Antibody substitutions against a helix-turn-helix protein

The target is a helix-turn-helix domain-containing protein, or possibly one domain of it, with this sequence: MPYLDHQPEDTWQKRLFDKLKNVEDKLDRLLVLREQEIDTTIRPPLKPEYLDIIDVSKILKVEQKTIYNWVWAGKIPYLKANGRLLFLREEIDEMLRKRDGW

The binder is an antibody Fv, and its starting sequences are: VH: QVQLVQSGAEVKKPGASVKVSCKASGYTFTDYIMNWVRQATGQGLEWMGWITAEDGDTGYAQKFQGRVTMTRNTSISTAYMELSSLRSEDTAVYYCARLDVSLLDESLDYWGQGTTVTVSS VL: QSVLTQPPSVSAAPGQKVTISCSGSSSNIGNHTVSWYQQLPGTAPKLLIYDNNQRPSGIPDRFSGSKSGTSATLGITGLQTGDEADYYCGTKDTSPRPQAVFGGGTKLTVL

The two are predicted to dock like this:
Amino acid sequence: MPYLDHQPEDTWQKRLFDKLKNVEDKLDRLLVLREQEIDTTIRPPLKPEYLDIIDVSKILKVEQKTIYNWVWAGKIPYLKANGRLLFLREEIDEMLRKRDGW
Amino acid sequence: QVQLVQSGAEVKKPGASVKVSCKASGYTFTDYIMNWVRQATGQGLEWMGWITAEDGDTGYAQKFQGRVTMTRNTSISTAYMELSSLRSEDTAVYYCARLDVSLLDESLDYWGQGTTVTVSS
Amino acid sequence: QSVLTQPPSVSAAPGQKVTISCSGSSSNIGNHTVSWYQQLPGTAPKLLIYDNNQRPSGIPDRFSGSKSGTSATLGITGLQTGDEADYYCGTKDTSPRPQAVFGGGTKLTVL
């Protein structure tokens, strides 16, 4: 017995199915683009970005002396490498975000 | 030339308070942290706390928490240490000492002459 | 109650060499630089060595410092009777919060 699933019902039913598939494909694509957009706009750098005290002074708009005082008092996150004072850019940027009204 | 000049000797009774001053000259007072250190007769140095001259922030040794208050007056380049509820064990020479934080860690590069505080009944 | 451990005394003859040890932990000497202070009898302490091995202006090169792991050493060569003093090591400690800590002191006698 041959099946009759080709002709007139196939036309409108297949168009509806094709539209639903196309909507599904567009949603999947939008989800990928959303993930890529979020990833490219908020993705942390591949490597940590290190700043010196001069860089931090410029970013935070404070004198180097103030940063030294903050380092000693434990008020600013820092690293020591080979006797040098370094800062992670991400941590400094977080300080700026928390300073309402900067 | 950097100089730290402290107030004169004090004699106090138990339960009283003492306030020692430390006047700084020869440098920008607000650029540094002032530490207070005491020394009982024949004993070693005992750290009491620090005050940031710029913003007045403080950190106290746990032993003195609740009894010590450190303040400063930037207009006259002077730091103060007040110790309350005095006991005979508080009899000591009290020093102010400047902390050079530009070297990253502890470096007390200039010291006051010391203030003798005697607590006796 | 010193956080850092020093010998209570050392002695040597004029012209000889002496070393003074300072023992701490990872929260202090292990992660922070060491300073040394000289206290002559009846006087305030004076900075002798900073940043482990650096001399302030006016400190002769017969005074030296070093640090290894959680320990530090002050070296004094060519001993003079004027070197008779108490010597303290000091450093930063961050446990539980930022503070300065000292050794118990070492009395140097020049015989």

The site centres on a helical stretch of the target from Lys65 to Ala73, together with loop residues such as Glu63 and Lys75 and the strand residues Lys80 and Leu85. Numbering runs sequentially along each chain and follows no antibody scheme.

All structures and outcomes here are computed predictions, untested by experiment. Each candidate makes one substitution in the best design so far and is compared with it, and only improvements are carried forward.

1. Problem: Heavy-chain Glu54 rests against target Thr66 and hydrogen-bonds to it. What is the effect of changing Glu54 to Gln? Solution: Predicted affinity is about the same, so the starting design stays. Gln keeps both the contact and the hydrogen bond, which suggests that this interaction needs no negative charge. Elsewhere, target Lys80 trades its salt bridge with heavy-chain Asp105 for one with heavy-chain Glu106.

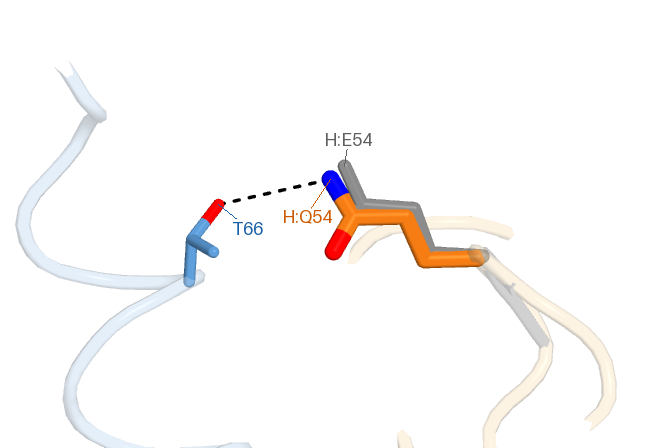
Heavy-chain Glu54 to Gln beside target Thr66, with the old side chain in gray, the new one in orange and the target in blue. Dashes in these pictures mark polar contacts in a single prediction; the text goes by what most predictions agree on, which may be fewer bonds.

2. Problem: Heavy-chain Leu103, in CDR-H3, has no consistent contact with the target. What follows from changing Leu103 to Gly? Solution: The predicted effect is positive, and this becomes the best design so far. Gly only grazes target Tyr68, the binder shifts, and heavy-chain Asp105 loses its salt bridge to target Lys80. These contacts do not explain the gain, though the loop may settle more easily in this particular design.

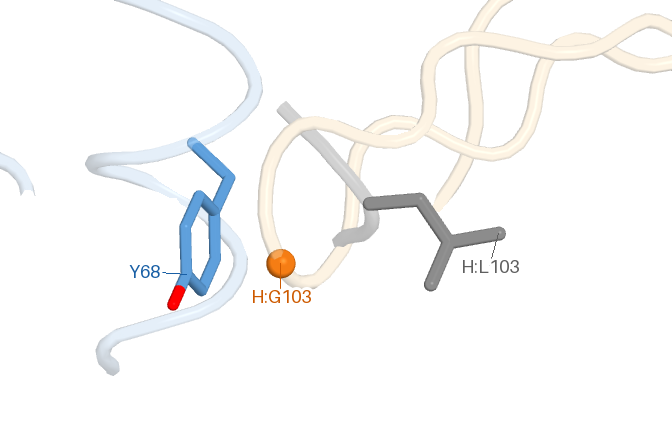
Heavy-chain Leu103 to Gly, with target Tyr68.

3. Problem: Light-chain Ser26, in CDR-L1, brushes target Asp10 and Thr11, outside the main site. Does changing Ser26 to Val matter? Solution: The calculation finds little difference, and Ser is retained. The pose moves and Val makes no lasting target contact, so the faint contacts of Ser probably contribute little.

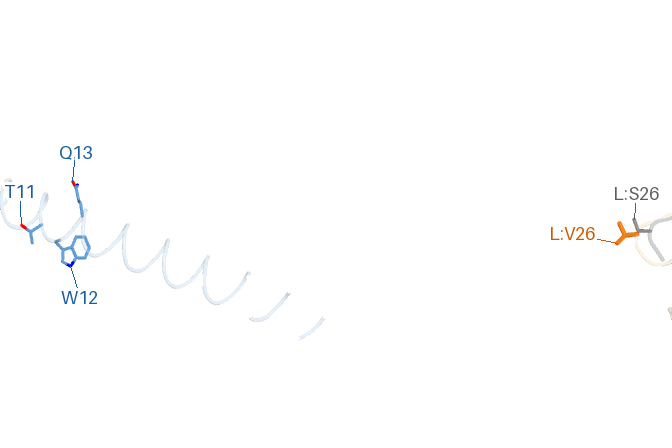
Light-chain Ser26 to Val, with target Thr11, Trp12 and Gln13.

4. Problem: Heavy-chain Val101, in CDR-H3, sits against target Tyr68, Asn69 and Trp72. How does Val101 to Thr fare? Solution: Predicted affinity rises, and Thr is carried forward. In a shifted pose, it still contacts both aromatic residues and now hydrogen-bonds to the side chain and backbone of target Asn69. Thr is nearly the shape of Val, with a hydroxyl replacing a methyl, so it probably satisfies these polar groups without needing extra room.

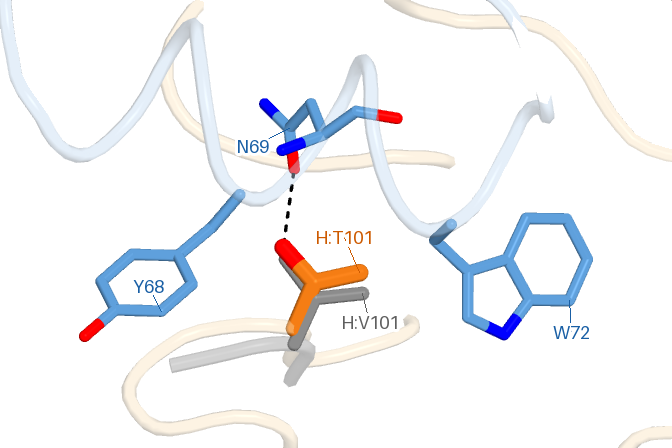
Heavy-chain Val101 to Thr, with target Tyr68, Asn69 and Trp72.

5. Problem: Heavy-chain Asp31, in CDR-H1, forms a salt bridge with target Lys65 and bonds through its backbone to target Asn69, but lies near the like charge of target Glu63. What does Asp31 to Tyr do? Solution: The predicted effect is neutral, and Asp stays. Tyr hydrogen-bonds to Glu63, lies against Glu63 and Lys65, and keeps the backbone bond. Target Lys65 also finds new partners in heavy-chain Tyr32, Asp100 and Ser102, so one set of interactions seems to replace another of similar worth.

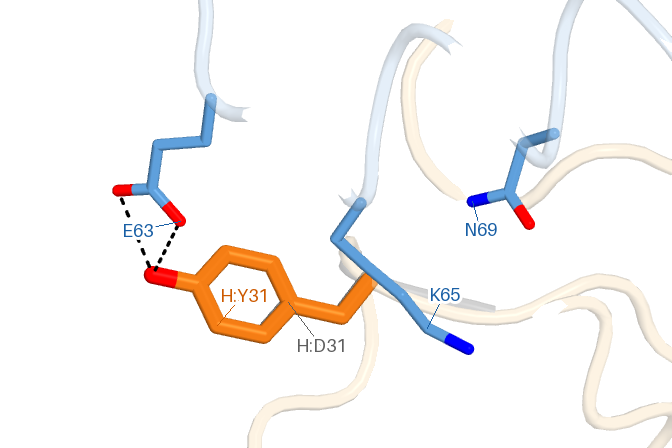
Heavy-chain Asp31 to Tyr, with target Glu63, Lys65 and Asn69.

6. Problem: Heavy-chain Thr101 contacts target Tyr68 and Trp72 and hydrogen-bonds to target Asn69. What happens on changing Thr101 to Leu? Solution: Predicted affinity falls sharply, and Thr is kept. Leu still meets the aromatic residues, but its side chain cannot hydrogen-bond to Asn69. The backbone bonds from heavy-chain Asp31 to target Asn69 and from light-chain Asn31 to target Lys80 also disappear. The missing hydroxyl and the added bulk probably both contribute.

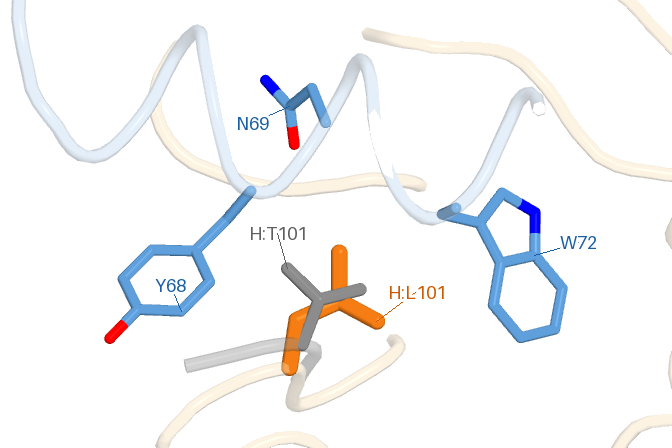
Heavy-chain Thr101 to Leu, with target Tyr68, Asn69 and Trp72.

7. Problem: Light-chain Gln99, in CDR-L3, just reaches target Trp72. What comes of changing Gln99 to Val? Solution: The candidate is about level with the best design so far and is set aside. The shorter Val has no regular contact with the target, suggesting that the light touch on Trp72 is dispensable.

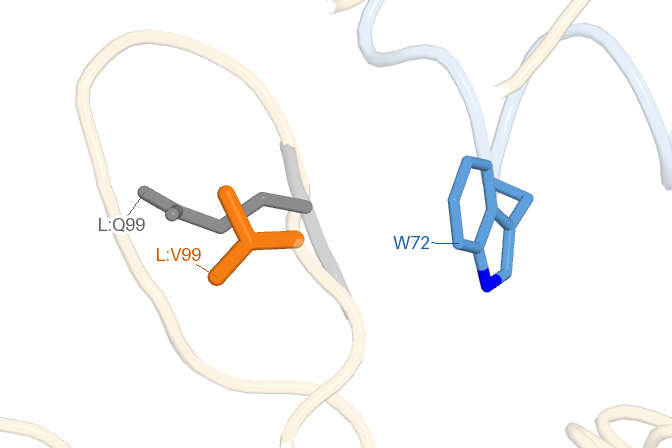
Light-chain Gln99 to Val, with target Trp72.

8. Problem: Heavy-chain Gly103 skims target Tyr68. What does Gly103 to Leu, which restores the starting residue, do now? Solution: Predicted affinity hardly moves, and Gly remains. The pose shifts and Leu now lies against Tyr68, a contact it lacked at the start. The earlier advantage of Gly therefore appears to depend on context, since it is no longer evident with heavy-chain Thr101 in place.

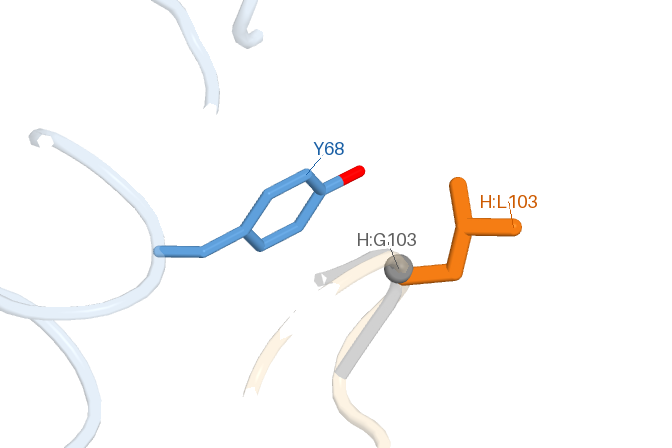
Heavy-chain Gly103 to Leu, with target Tyr68.

9. Problem: Heavy-chain Asp105, in CDR-H3, has no persistent target contact at this stage. How does the charge reversal Asp105 to Lys turn out? Solution: It is favored by the calculation and joins the best design so far. Lys has no persistent target contact either, so direct interactions do not account for the result. An effect on loop conformation or longer-range electrostatics is possible.

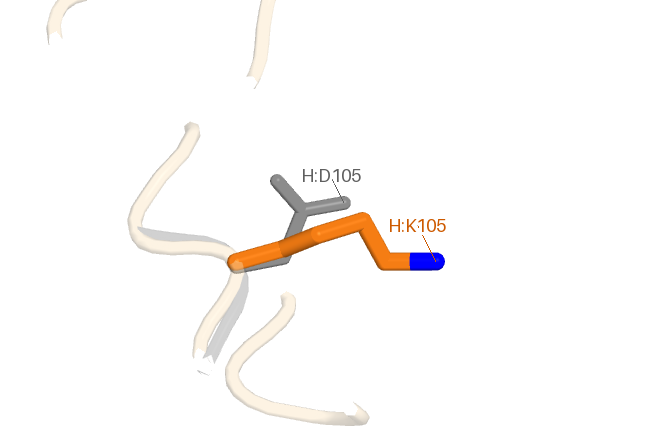
Heavy-chain Asp105 to Lys, with no target residue near enough to be drawn.

10. Problem: Heavy-chain Glu106 leans on target Trp72. What is the result of changing Glu106 to Gly? Solution: No clear change is predicted, so Glu stays. The binder repositions, and Gly makes only marginal contact with Trp72. Other binder residues also surround that ring, which may make this side chain expendable.

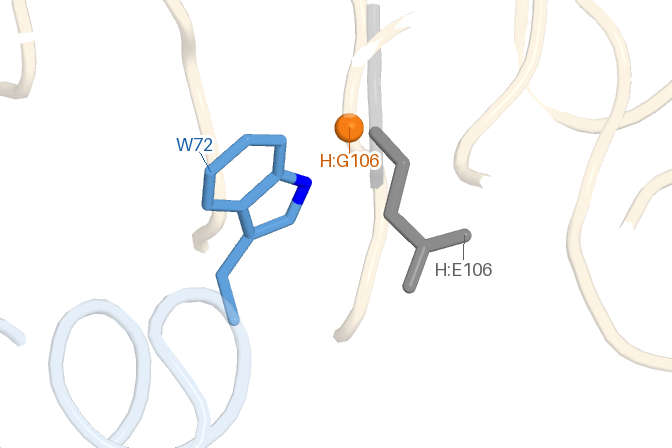
Heavy-chain Glu106 to Gly, with target Trp72.

11. Problem: Heavy-chain Leu104 nestles among target Tyr68, Lys80 and Leu85. How does the design respond to Leu104 to Gly? Solution: Predicted affinity holds roughly steady, and Leu is retained. Gly scarcely reaches Tyr68 and Leu85, but the pose changes and heavy-chain Glu106 gains a salt bridge to target Lys80. That pairing may offset the lost hydrophobic contact.

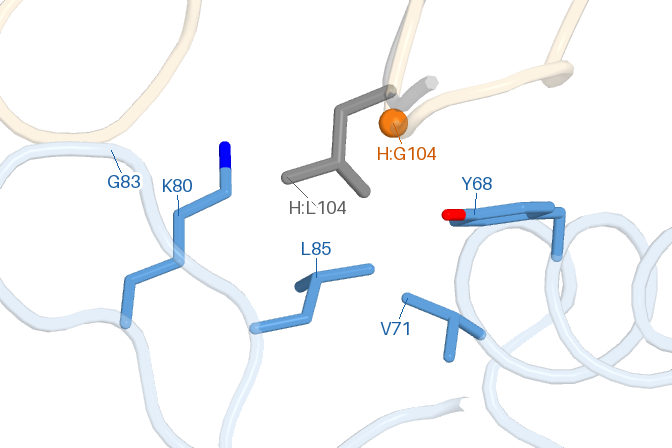
Heavy-chain Leu104 to Gly, with target residues including Tyr68, Lys80 and Leu85.

12. Problem: Heavy-chain Ser102 lightly touches target Tyr68. What does Ser102 to Arg bring? Solution: The calculation has no real preference, and Ser stays. Arg lies along target Lys65 and Tyr68 but puts its positive charge near that of the lysine. The added contact and the repulsion may roughly cancel.

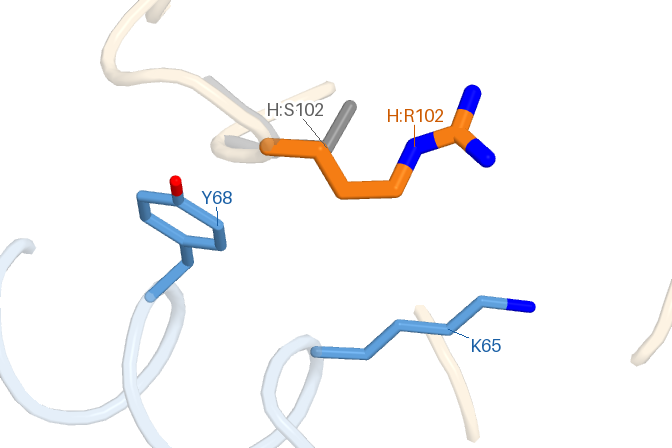
Heavy-chain Ser102 to Arg, with target Lys65 and Tyr68.

13. Problem: Heavy-chain Thr52, in CDR-H2, has no stable target contact in the best design so far. What is the effect of Thr52 to Ile? Solution: Predicted affinity rises, and Ile is adopted. The pose shifts, and Ile comes just within reach of target Ala73 and Lys75. A larger, nonpolar side chain may suit the end of the helix better, although such faint contacts are a weak explanation.

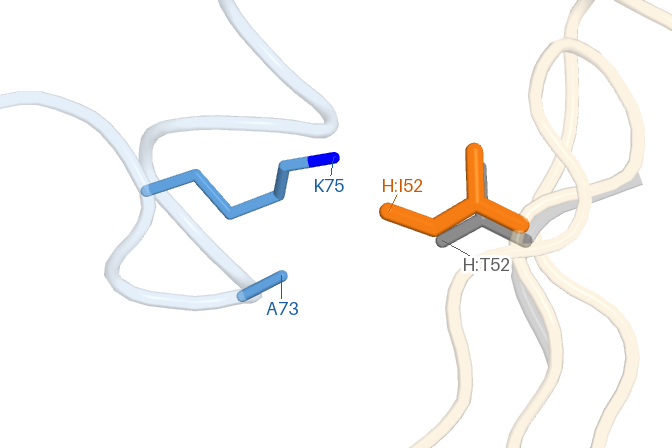
Heavy-chain Thr52 to Ile, with target Ala73 and Lys75.

14. Problem: Heavy-chain Thr101 fits against target Tyr68, Asn69 and Trp72, hydrogen-bonding to Asn69. How does Thr101 to Tyr fare? Solution: It is strongly disfavored by the calculation, and Thr remains. Tyr contacts target Tyr68, Val71 and Trp72 but loses Asn69, while heavy-chain Ser102 replaces heavy-chain Leu104 against Tyr68. Tyr has a hydroxyl too, but its large ring probably holds that group too far out to serve Asn69 and rearranges the neighbouring loop.

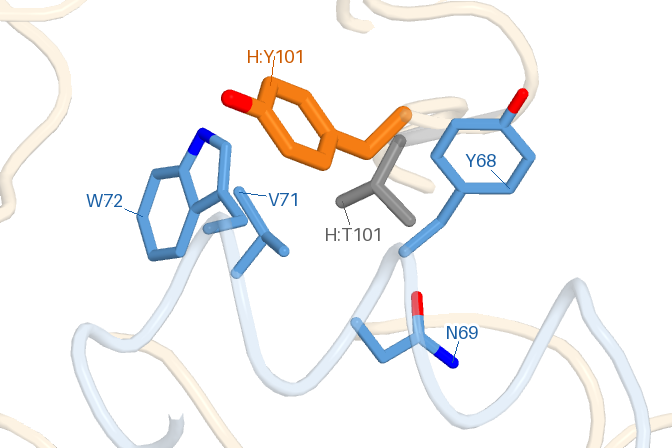
Heavy-chain Thr101 to Tyr, with target Tyr68, Asn69, Val71 and Trp72.

15. Problem: Heavy-chain Ser102 still has a glancing contact with target Tyr68. What happens with Ser102 to Asp? Solution: The predicted effect is negligible, and Ser is kept. Asp only brushes target Lys65 and Tyr68, forming no salt bridge. Since Arg also makes little difference, this position seems tolerant of either charge.

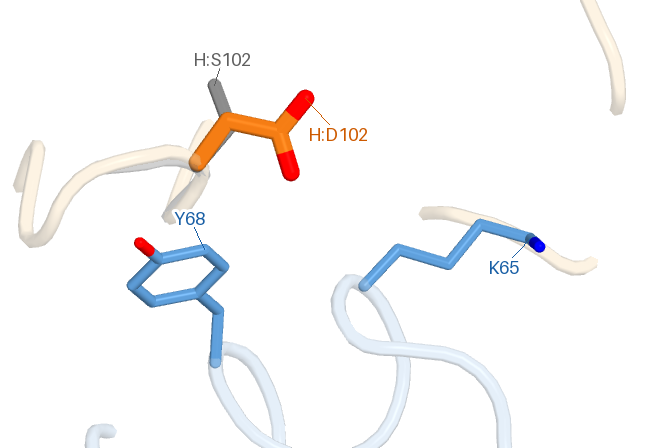
Heavy-chain Ser102 to Asp, with target Lys65 and Tyr68.

16. Problem: Light-chain Gln99 sits at the fringe of target Trp72. What does Gln99 to Arg do? Solution: Modelled affinity is essentially unchanged, so Gln stays. Arg can stack on aromatic rings, but here it touches Trp72 as faintly as Gln does. Taken with the Val candidate, this suggests a peripheral position.

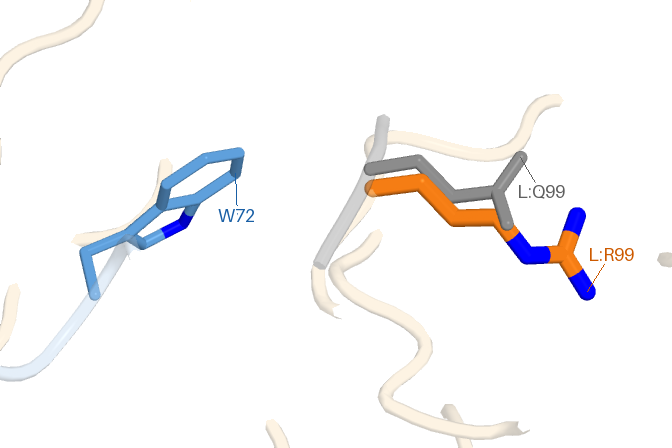
Light-chain Gln99 to Arg, with target Trp72.

17. Problem: Heavy-chain Gly103 makes slight contact with target Tyr68. What follows from Gly103 to Tyr? Solution: The two designs come out about even, and Gly is retained. The new ring rests against Tyr68, as Leu does when restored here. Neither improves the prediction, so extra contact from this position appears to bring little net benefit.

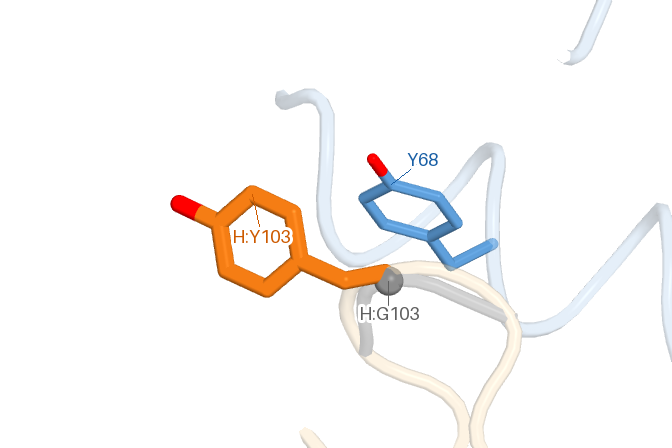
Heavy-chain Gly103 to Tyr, with target Tyr68.

18. Problem: Heavy-chain Trp50, in CDR-H2, lies against target Trp72 and Ala73. What is the outcome of Trp50 to Val? Solution: Predicted affinity stays much the same, and Trp is kept. Val loses Ala73 but still contacts Trp72, so a smaller hydrophobic side chain may be enough here.

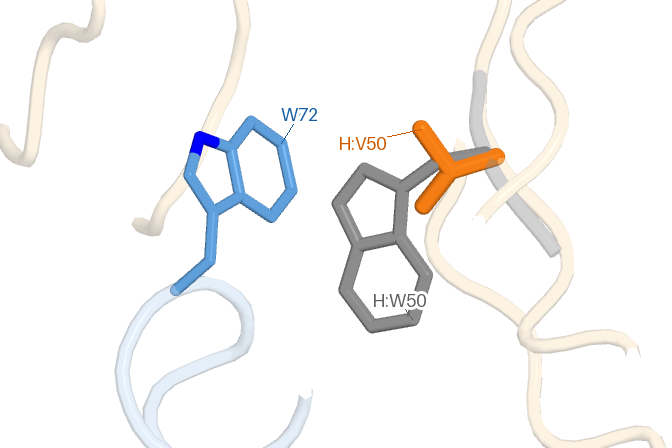
Heavy-chain Trp50 to Val, with target Trp72.

The best design overall carries the heavy-chain substitutions Thr52 to Ile, Val101 to Thr, Leu103 to Gly and Asp105 to Lys. The calculation favors it over the start by a wide margin and models its interface with confidence. Its sequences are: VH: QVQLVQSGAEVKKPGASVKVSCKASGYTFTDYIMNWVRQATGQGLEWMGWIIAEDGDTGYAQKFQGRVTMTRNTSISTAYMELSSLRSEDTAVYYCARLDTSGLKESLDYWGQGTTVTVSS VL: QSVLTQPPSVSAAPGQKVTISCSGSSSNIGNHTVSWYQQLPGTAPKLLIYDNNQRPSGIPDRFSGSKSGTSATLGITGLQTGDEADYYCGTKDTSPRPQAVFGGGTKLTVL

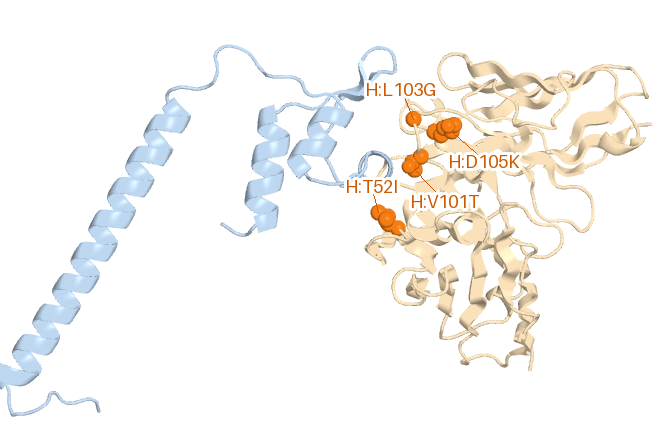
The whole final complex, with the target in pale blue, the binder in pale orange and the side chains that differ from the start as orange spheres.

Above all, the predictions favor a small hydrogen-bonding side chain at heavy-chain position 101, where Thr fits against target Tyr68 and Trp72 while bonding to Asn69. They also favor Ile at heavy-chain position 52 and Lys at 105, for reasons the contacts leave uncertain. Gly at heavy-chain position 103 helps in the starting context, but Leu and Tyr later do about as well.

In the surrounding modelled interface, target Trp72 is met by heavy-chain Trp50, Leu99 and Glu106 and by light-chain Lys92 and Pro98. Acidic residues meet the target's lysines, with heavy-chain Asp31 pairing with Lys65 and heavy-chain Asp55 and Asp57 with Lys75. Several of these are never varied, so their importance is inferred from structure alone. Heavy-chain positions 31, 50, 54, 102, 104 and 106 tolerate the single substitutions tried, so gaining or losing a contact there need not change predicted affinity. What the predictions advise against is a bulky residue at heavy-chain position 101 that gives up the hydrogen bonds to target Asn69.